The target is the Ig-like domain-containing protein of Epibacterium ulvae.

Target sequence: MKKLFLATVLVISSVAAAQSETYRCKFHDPGRYNTIPKEVLVKVAPNNAGAEVVDPILLSERQAPKAARFVDNNSKLLRVRWRVDGATFRGGAKSDMDFSMVYRKARNRASITLTIANFDNTDSGTGHCVLE

Starting nanobody, numbered sequentially along its chain: QVQLQESGGGLVQAGGSLRLSCAASGRTSSIVIMGWFRQAPGKEREFVAAINWRRGGTNYADSVKGRFTISRDNAKNTVYLQMNSLKPEDTAVYYCAAAGDLRPGGDYDYWGQGTQVTVSS

Predicted structure:
Amino acid sequence: MKKLFLATVLVISSVAAAQSETYRCKFHDPGRYNTIPKEVLVKVAPNNAGAEVVDPILLSERQAPKAARFVDNNSKLLRVRWRVDGATFRGGAKSDMDFSMVYRKARNRASITLTIANFDNTDSGTGHCVLE
Amino acid sequence: QVQLQESGGGLVQAGGSLRLSCAASGRTSSIVIMGWFRQAPGKEREFVAAINWRRGGTNYADSVKGRFTISRDNAKNTVYLQMNSLKPEDTAVYYCAAAGDLRPGGDYDYWGQGTQVTVSS
């Protein structure tokens, strides 16, 4: 009498892991106050679960990558907001920088705005992104 | 080009007050931010206070918050530093500075010659 062997058929069930998306956005205009970064990298987790941002100011302040305070990524738009905490301005003045970016995918057009706490000013620029 | 001229330095007893002035001349329409810095003997120059030239927003070093006030008079192209509750460690040469943008990092573009503030105990 042969024992019935429980033959485990190894079904390679690949659950396709939802992948993060990485947007590389370039801005040509430094803004009126020369505060708009030339490039921003945004890595968006699947299902809008979060985003991480890298920009040159975050790098120089040793805050990269930075968790976005808000993300909304859909077929038409990527919207993301992040803060650089206590950014160092000319000569050592420190203030928070609050960024908001909107990328319109159909037009391949990004807009970025900045509010600098304590100085009560805004800056802005436009650019485009590439999905990597 | 912008020229900056400080005035109002001097000798003052600890606990006293002093007001510094900085008059700007030349191409002052290019100024975005003005600030005060100080350098004590044997120390590096340090930031004291800054003011957004057009919008009036201010920023202070932690060591002077609550004691110093930066202000401006745009009609006179002048920035002031009101220094209250002065301490001997506030003794330094105070410099006025101006810049044409708010870019992160870097130094100011224009500097005055400095004015001595001496706080005696």

All structures and outcomes here are computed predictions about the interface, not measurements.

Problem: Tell me if N52Y, R54Q, A99V and Y108R compromise predicted binding.

Solution: Yes, severely, so the starting nanobody remains the baseline. Its N52, in CDR2, rests against target F119, and its Y108, in CDR3, against target R90 and G91. The variant cannot be placed reliably. An arginine beside R90 may be repelled, outweighing any relief from removing R54's charge near target R32.

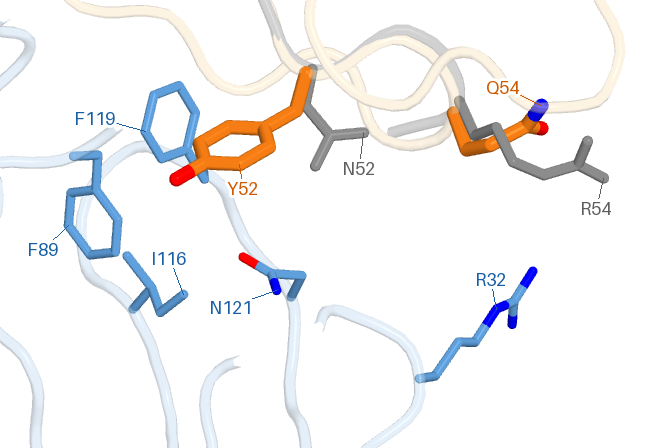
N52Y and R54Q overlaid on the baseline pose near target R32 and F119, with old side chains gray, new ones orange and target residues blue. Here and below, any dashes link polar atoms that lie close in one sampled model; a bond that most other predictions lack is treated as absent in the text.

Problem: Do L102R and P104I sacrifice predicted binding strength?

Solution: Yes, a great deal. In the baseline's CDR3, L102 meets target Y33 and I116, and P104 meets target T35, I57 and M97. No dependable binding arrangement survives, perhaps because charge enters a greasy site while the loop loses proline's stiffness.

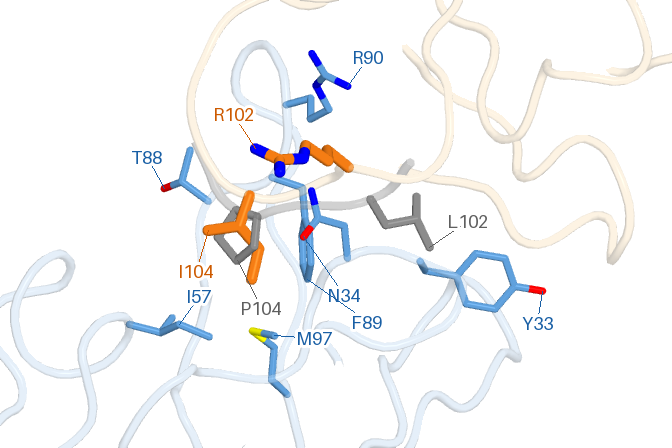
L102R and P104I overlaid on the baseline pose near target Y33, I57 and M97.

Problem: Is the variant with V32E, R103S, P104L and G106A predicted to bind more strongly?

Solution: No, it appears to bind far more weakly, and its position is uncertain. The swaps put a charge on CDR1's contact with target Y33 and alter CDR3 along target N34, R90 and G91. This design alone cannot assign blame.

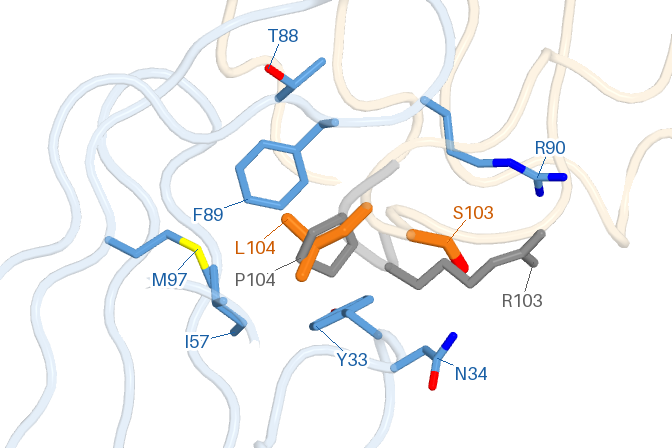
P104L and R103S near target N34, I57 and R90.

Problem: Tell me if R103S and G106A alone compromise predicted binding.

Solution: No, binding is about intact, and the baseline stays. S103 removes a positive charge near target R90 and hydrogen-bonds to target N34. A106 touches R90 and keeps the backbone bond to target G91. This implicates V32E, P104L or both in the previous loss.

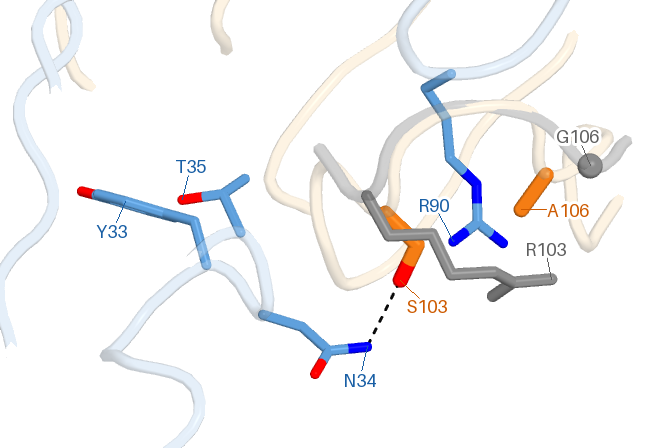
R103S and G106A near target N34 and R90.

Problem: Do I33V, R103Y, P104S and G105Q sacrifice predicted binding strength?

Solution: Yes, strength drops, and the modelled placement is unreliable. Baseline I33 touches target F119, and G105 makes a backbone bond with target T88. Replacing a neighboring proline and glycine may reshape the CDR3 turn.

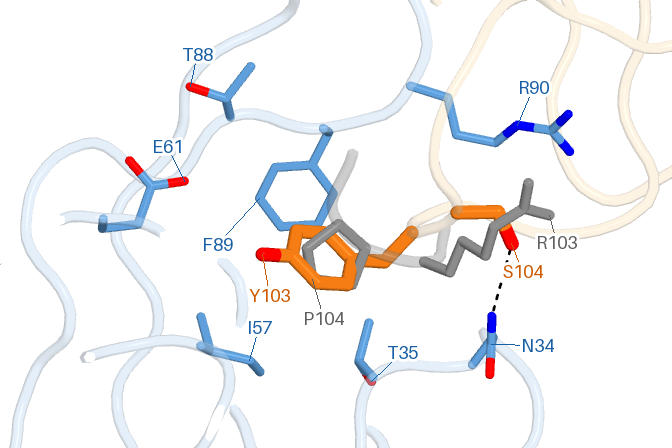
R103Y and P104S near target N34, T35 and T88.

Problem: Is the variant with N52S and N59V predicted to bind more strongly?

Solution: Yes, much more strongly, and it becomes the baseline. In CDR2, S52 stays against target F119 and adds a hydrogen bond to target N121. V59 gives up a bond to target K94's backbone but still meets target A93 and F119. Valine plausibly suits those nonpolar neighbors better, though neither swap is tested alone.

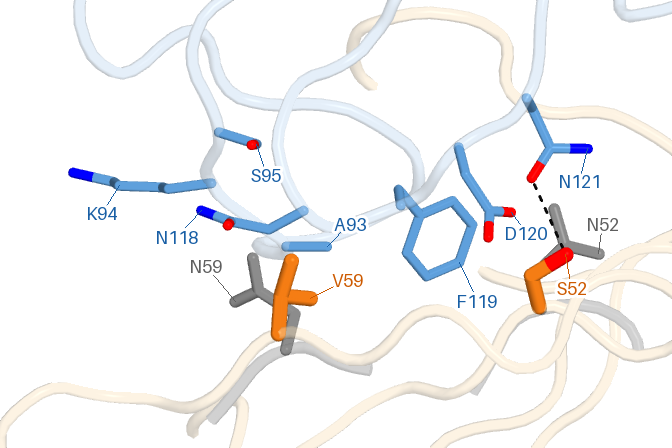
N59V and N52S near target A93, F119 and N121.

Problem: Tell me if I33T, I51V, S52T and G106T compromise predicted binding.

Solution: Yes, severely. T52 adds a hydrogen bond to target F119's backbone and T106 adds one to target R90, but T33 loses isoleucine's contacts with target F89 and F119. Binder R103 and Y108 also lose bonds to R90's backbone. The new polar contacts apparently cannot compensate.

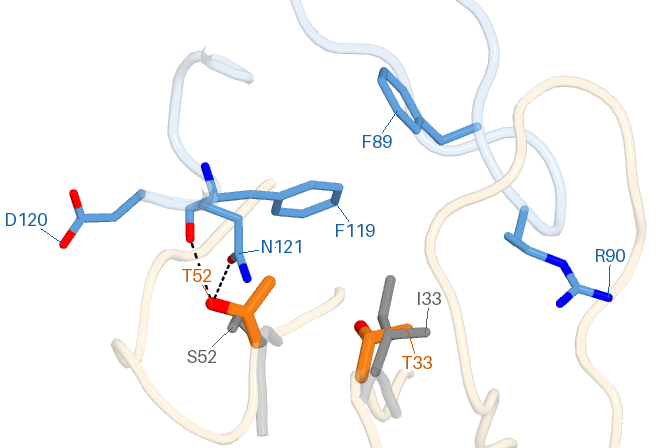
S52T and I33T near target F89, F119 and N121.

Problem: Do V32T, R55G, G106E and Y108M sacrifice predicted binding strength?

Solution: No, strength is roughly preserved, and the baseline stays. T32 still touches target Y33. G55 surrenders a salt bridge with target D120, and M108 loses contact with target G91, while E106 now lies against target R90. These changes may be minor or may cancel.

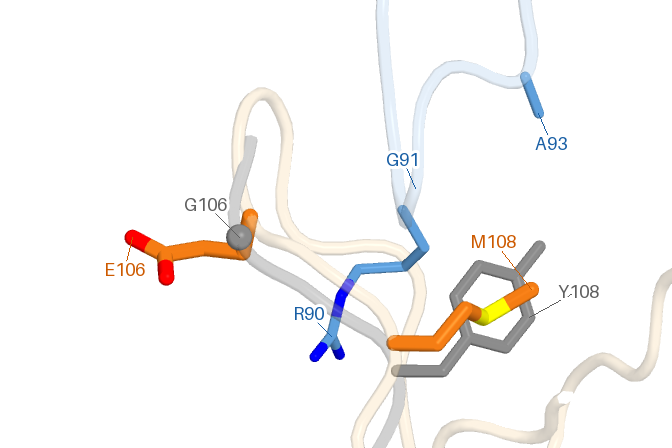
Y108M and G106E near target R90 and G91.

Problem: Is the variant with V32L, D101E, L102I and D107R predicted to bind more strongly?

Solution: No, it appears far weaker, with no trustworthy placement. Baseline D101 bonds to target N34 and pairs with target R90, while L102 nestles among target Y33, F89, I116, F119 and N121. Even similar side chains may fit poorly here, and R107 could repel R90.

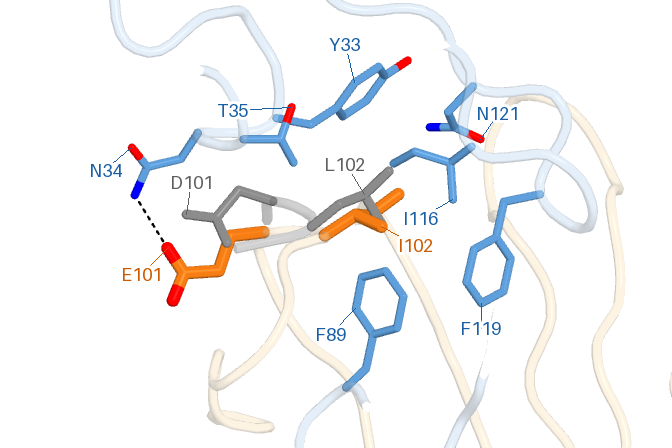
L102I and D101E near target Y33, N34 and F119.

Problem: Tell me if S52K and D109E compromise predicted binding.

Solution: Yes, binding is compromised. E109 keeps the salt bridge with target R90, but K52 loses the hydrogen bond to target N121, and binder T58 loses its backbone bond with target N118. The long lysine may be displacing CDR2.

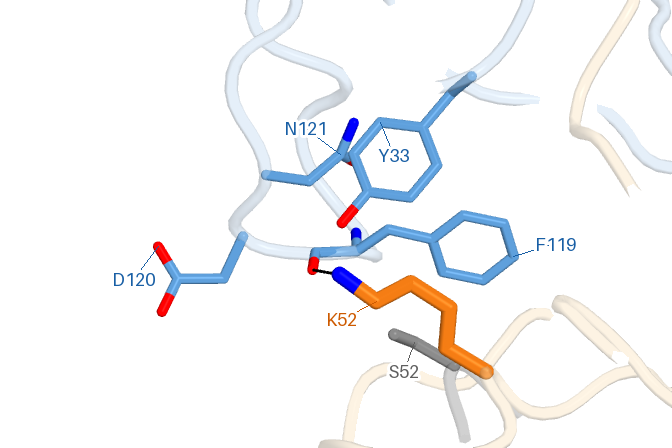
S52K near target F119 and N121.

Problem: Do R54S, G57A, L102Y and D107R sacrifice predicted binding strength?

Solution: Yes, heavily, and the complex cannot be modelled with confidence. Tyrosine may be too bulky for L102's site beside target Y33 and F119. D107R again brings positive charge near target R90, so the cause is unresolved.

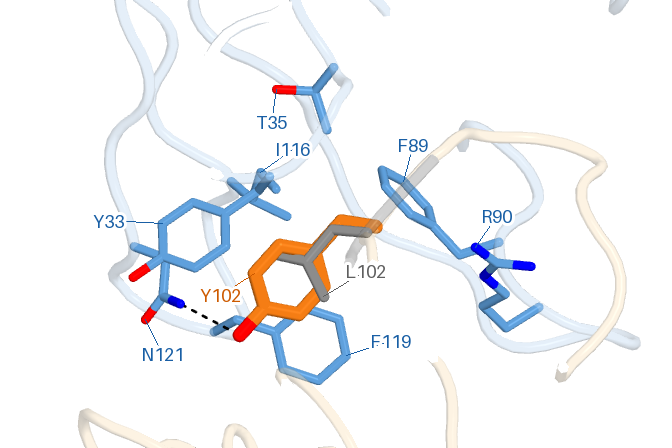
L102Y near target Y33, F89 and F119.

Problem: Is the variant with R54I, L102I, G106K and D109G predicted to bind more strongly?

Solution: No, it appears far weaker and has no clear position on the target. Besides altering L102, it removes D109's salt bridge with target R90 and adds a lysine nearby, probably a poor match for that positive residue.

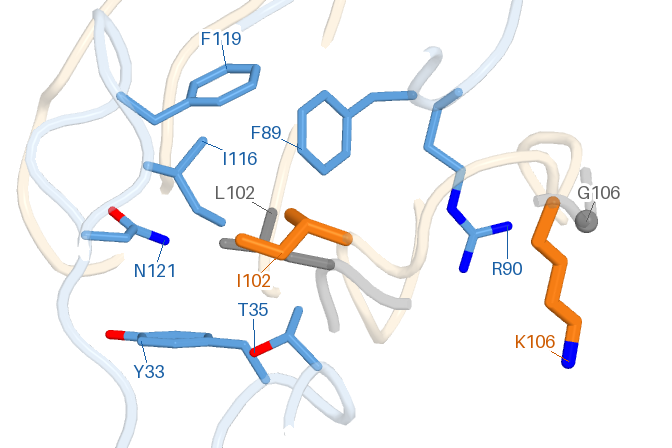
L102I and G106K near target Y33, R90 and F119.

Problem: Tell me if S52R and D107G compromise predicted binding.

Solution: Yes, binding weakens. R52 hydrogen-bonds to target Y33 and N121, but binder R55 and T58 lose links to target D120 and N118, respectively. G107 only grazes target R90, losing a bond. As with lysine, a long side chain at 52 seems to disturb CDR2.

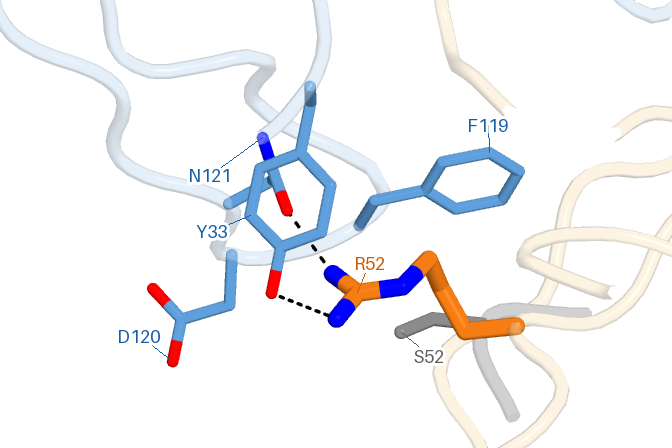
S52R near target Y33, D120 and N121.

Problem: Do G106T and Y108L sacrifice predicted binding strength?

Solution: Yes, strength is sacrificed. T106 adds a hydrogen bond to target R90, but L108 loses tyrosine's bond to that residue's backbone and its contact with target G91. The tolerated M108 loses these too, so they do not fully explain the drop.

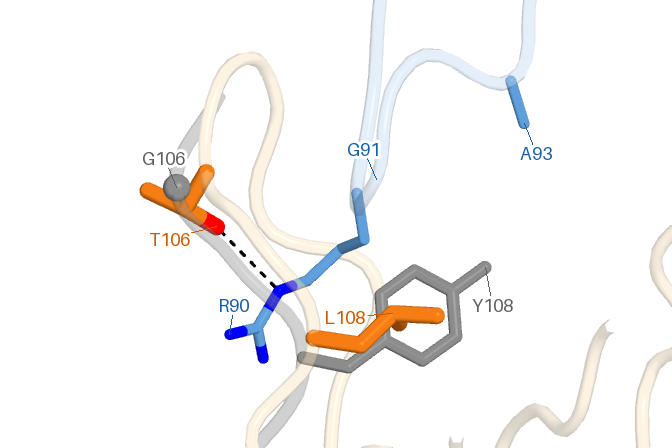
G106T and Y108L near target R90 and G91.

Problem: Is the variant with R55W and L102G predicted to bind more strongly?

Solution: No, it appears far weaker, and its placement is doubtful. W55 cannot form a salt bridge with target D120, but the tolerated G55 cannot either. The likelier cause is that glycine empties L102's site among the target's aromatic rings.

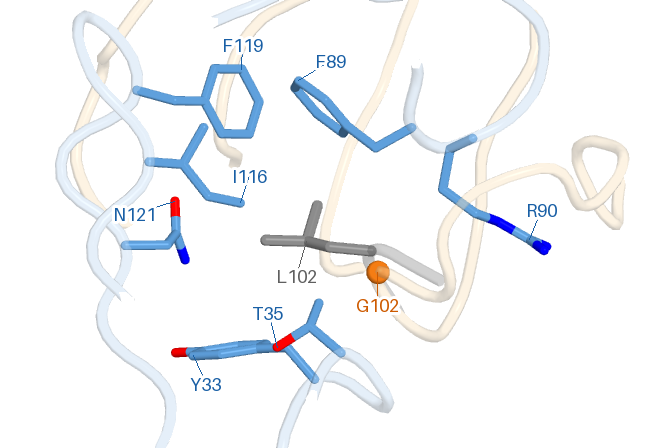
L102G overlaid on the baseline pose near target Y33, F89 and F119.

Problem: Tell me if A50L and G57Q compromise predicted binding.

Solution: Yes, severely. Both enlarged CDR2 residues now press against target F119, with Q57 also meeting target N118 and D120. Yet binder I33 loses F119, S52 loses target N121 and T58 loses N118, suggesting that the bulk crowds out better contacts.

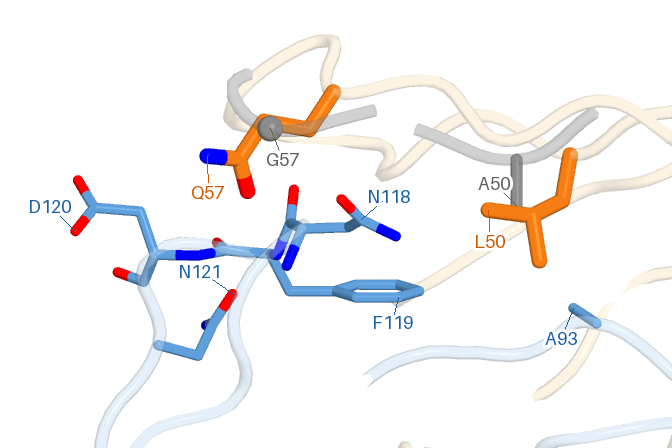
G57Q and A50L near target N118, F119 and D120.

Problem: Do S52N, G106Y, D107P and Y108F sacrifice predicted binding strength?

Solution: No, strength improves, and this becomes the baseline. N52 trades the bond to target N121 for one to target F119's backbone. Y106 lies against target R90, P107 keeps a backbone bond to it, and F108 still covers R90 and G91. Binder D101 and L102 gain backbone bonds to R90, though R55's salt bridge disappears. Proline and the aromatic rings may settle CDR3 around R90, but no swap earns credit alone.

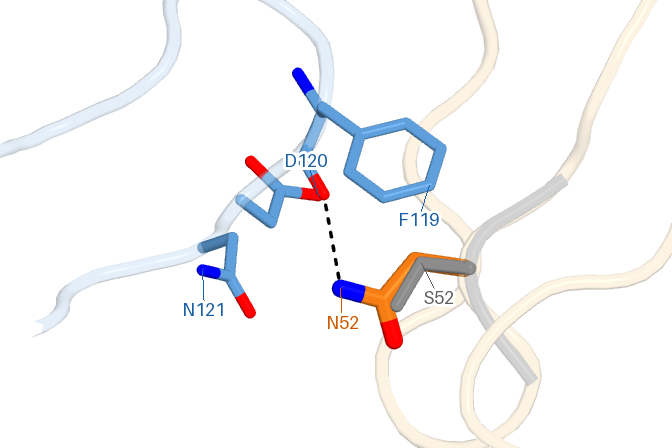
S52N near target F119, D120 and N121.

That last design is the best overall, confidently modelled and predicted to bind far better than the start. It carries N59V, G106Y, D107P and Y108F, with position 52 back to asparagine.

Final sequence: QVQLQESGGGLVQAGGSLRLSCAASGRTSSIVIMGWFRQAPGKEREFVAAINWRRGGTVYADSVKGRFTISRDNAKNTVYLQMNSLKPEDTAVYYCAAAGDLRPGYPFDYWGQGTQVTVSS

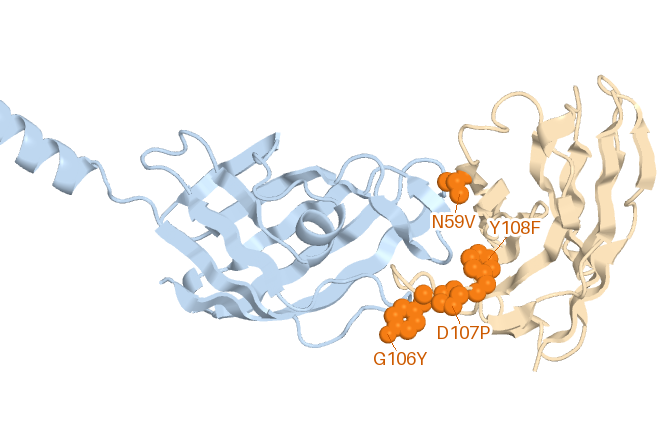
The whole final complex, with the target pale blue, the binder pale orange and side chains that differ from the start as orange spheres.

The predictions favor a binder that surrounds target R90 with acidic D101 and D109, aromatic rings at 106 and 108, and CDR3 backbone bonds, while framework F37 and F47 cover target G91 to A93. Around target F89 and F119, they favor nonpolar I33, V59 and L102, with compact, polar serine or asparagine at 52 and small residues at 50 and 57.

They disfavor new positive charge near R90, long side chains at 52 and crowding of CDR2. Every design replacing L102 or P104 also fares worse, although always alongside other swaps. Binder R55 and R103 appear more forgiving, and an extra hydrogen bond is no guarantee of better predicted binding.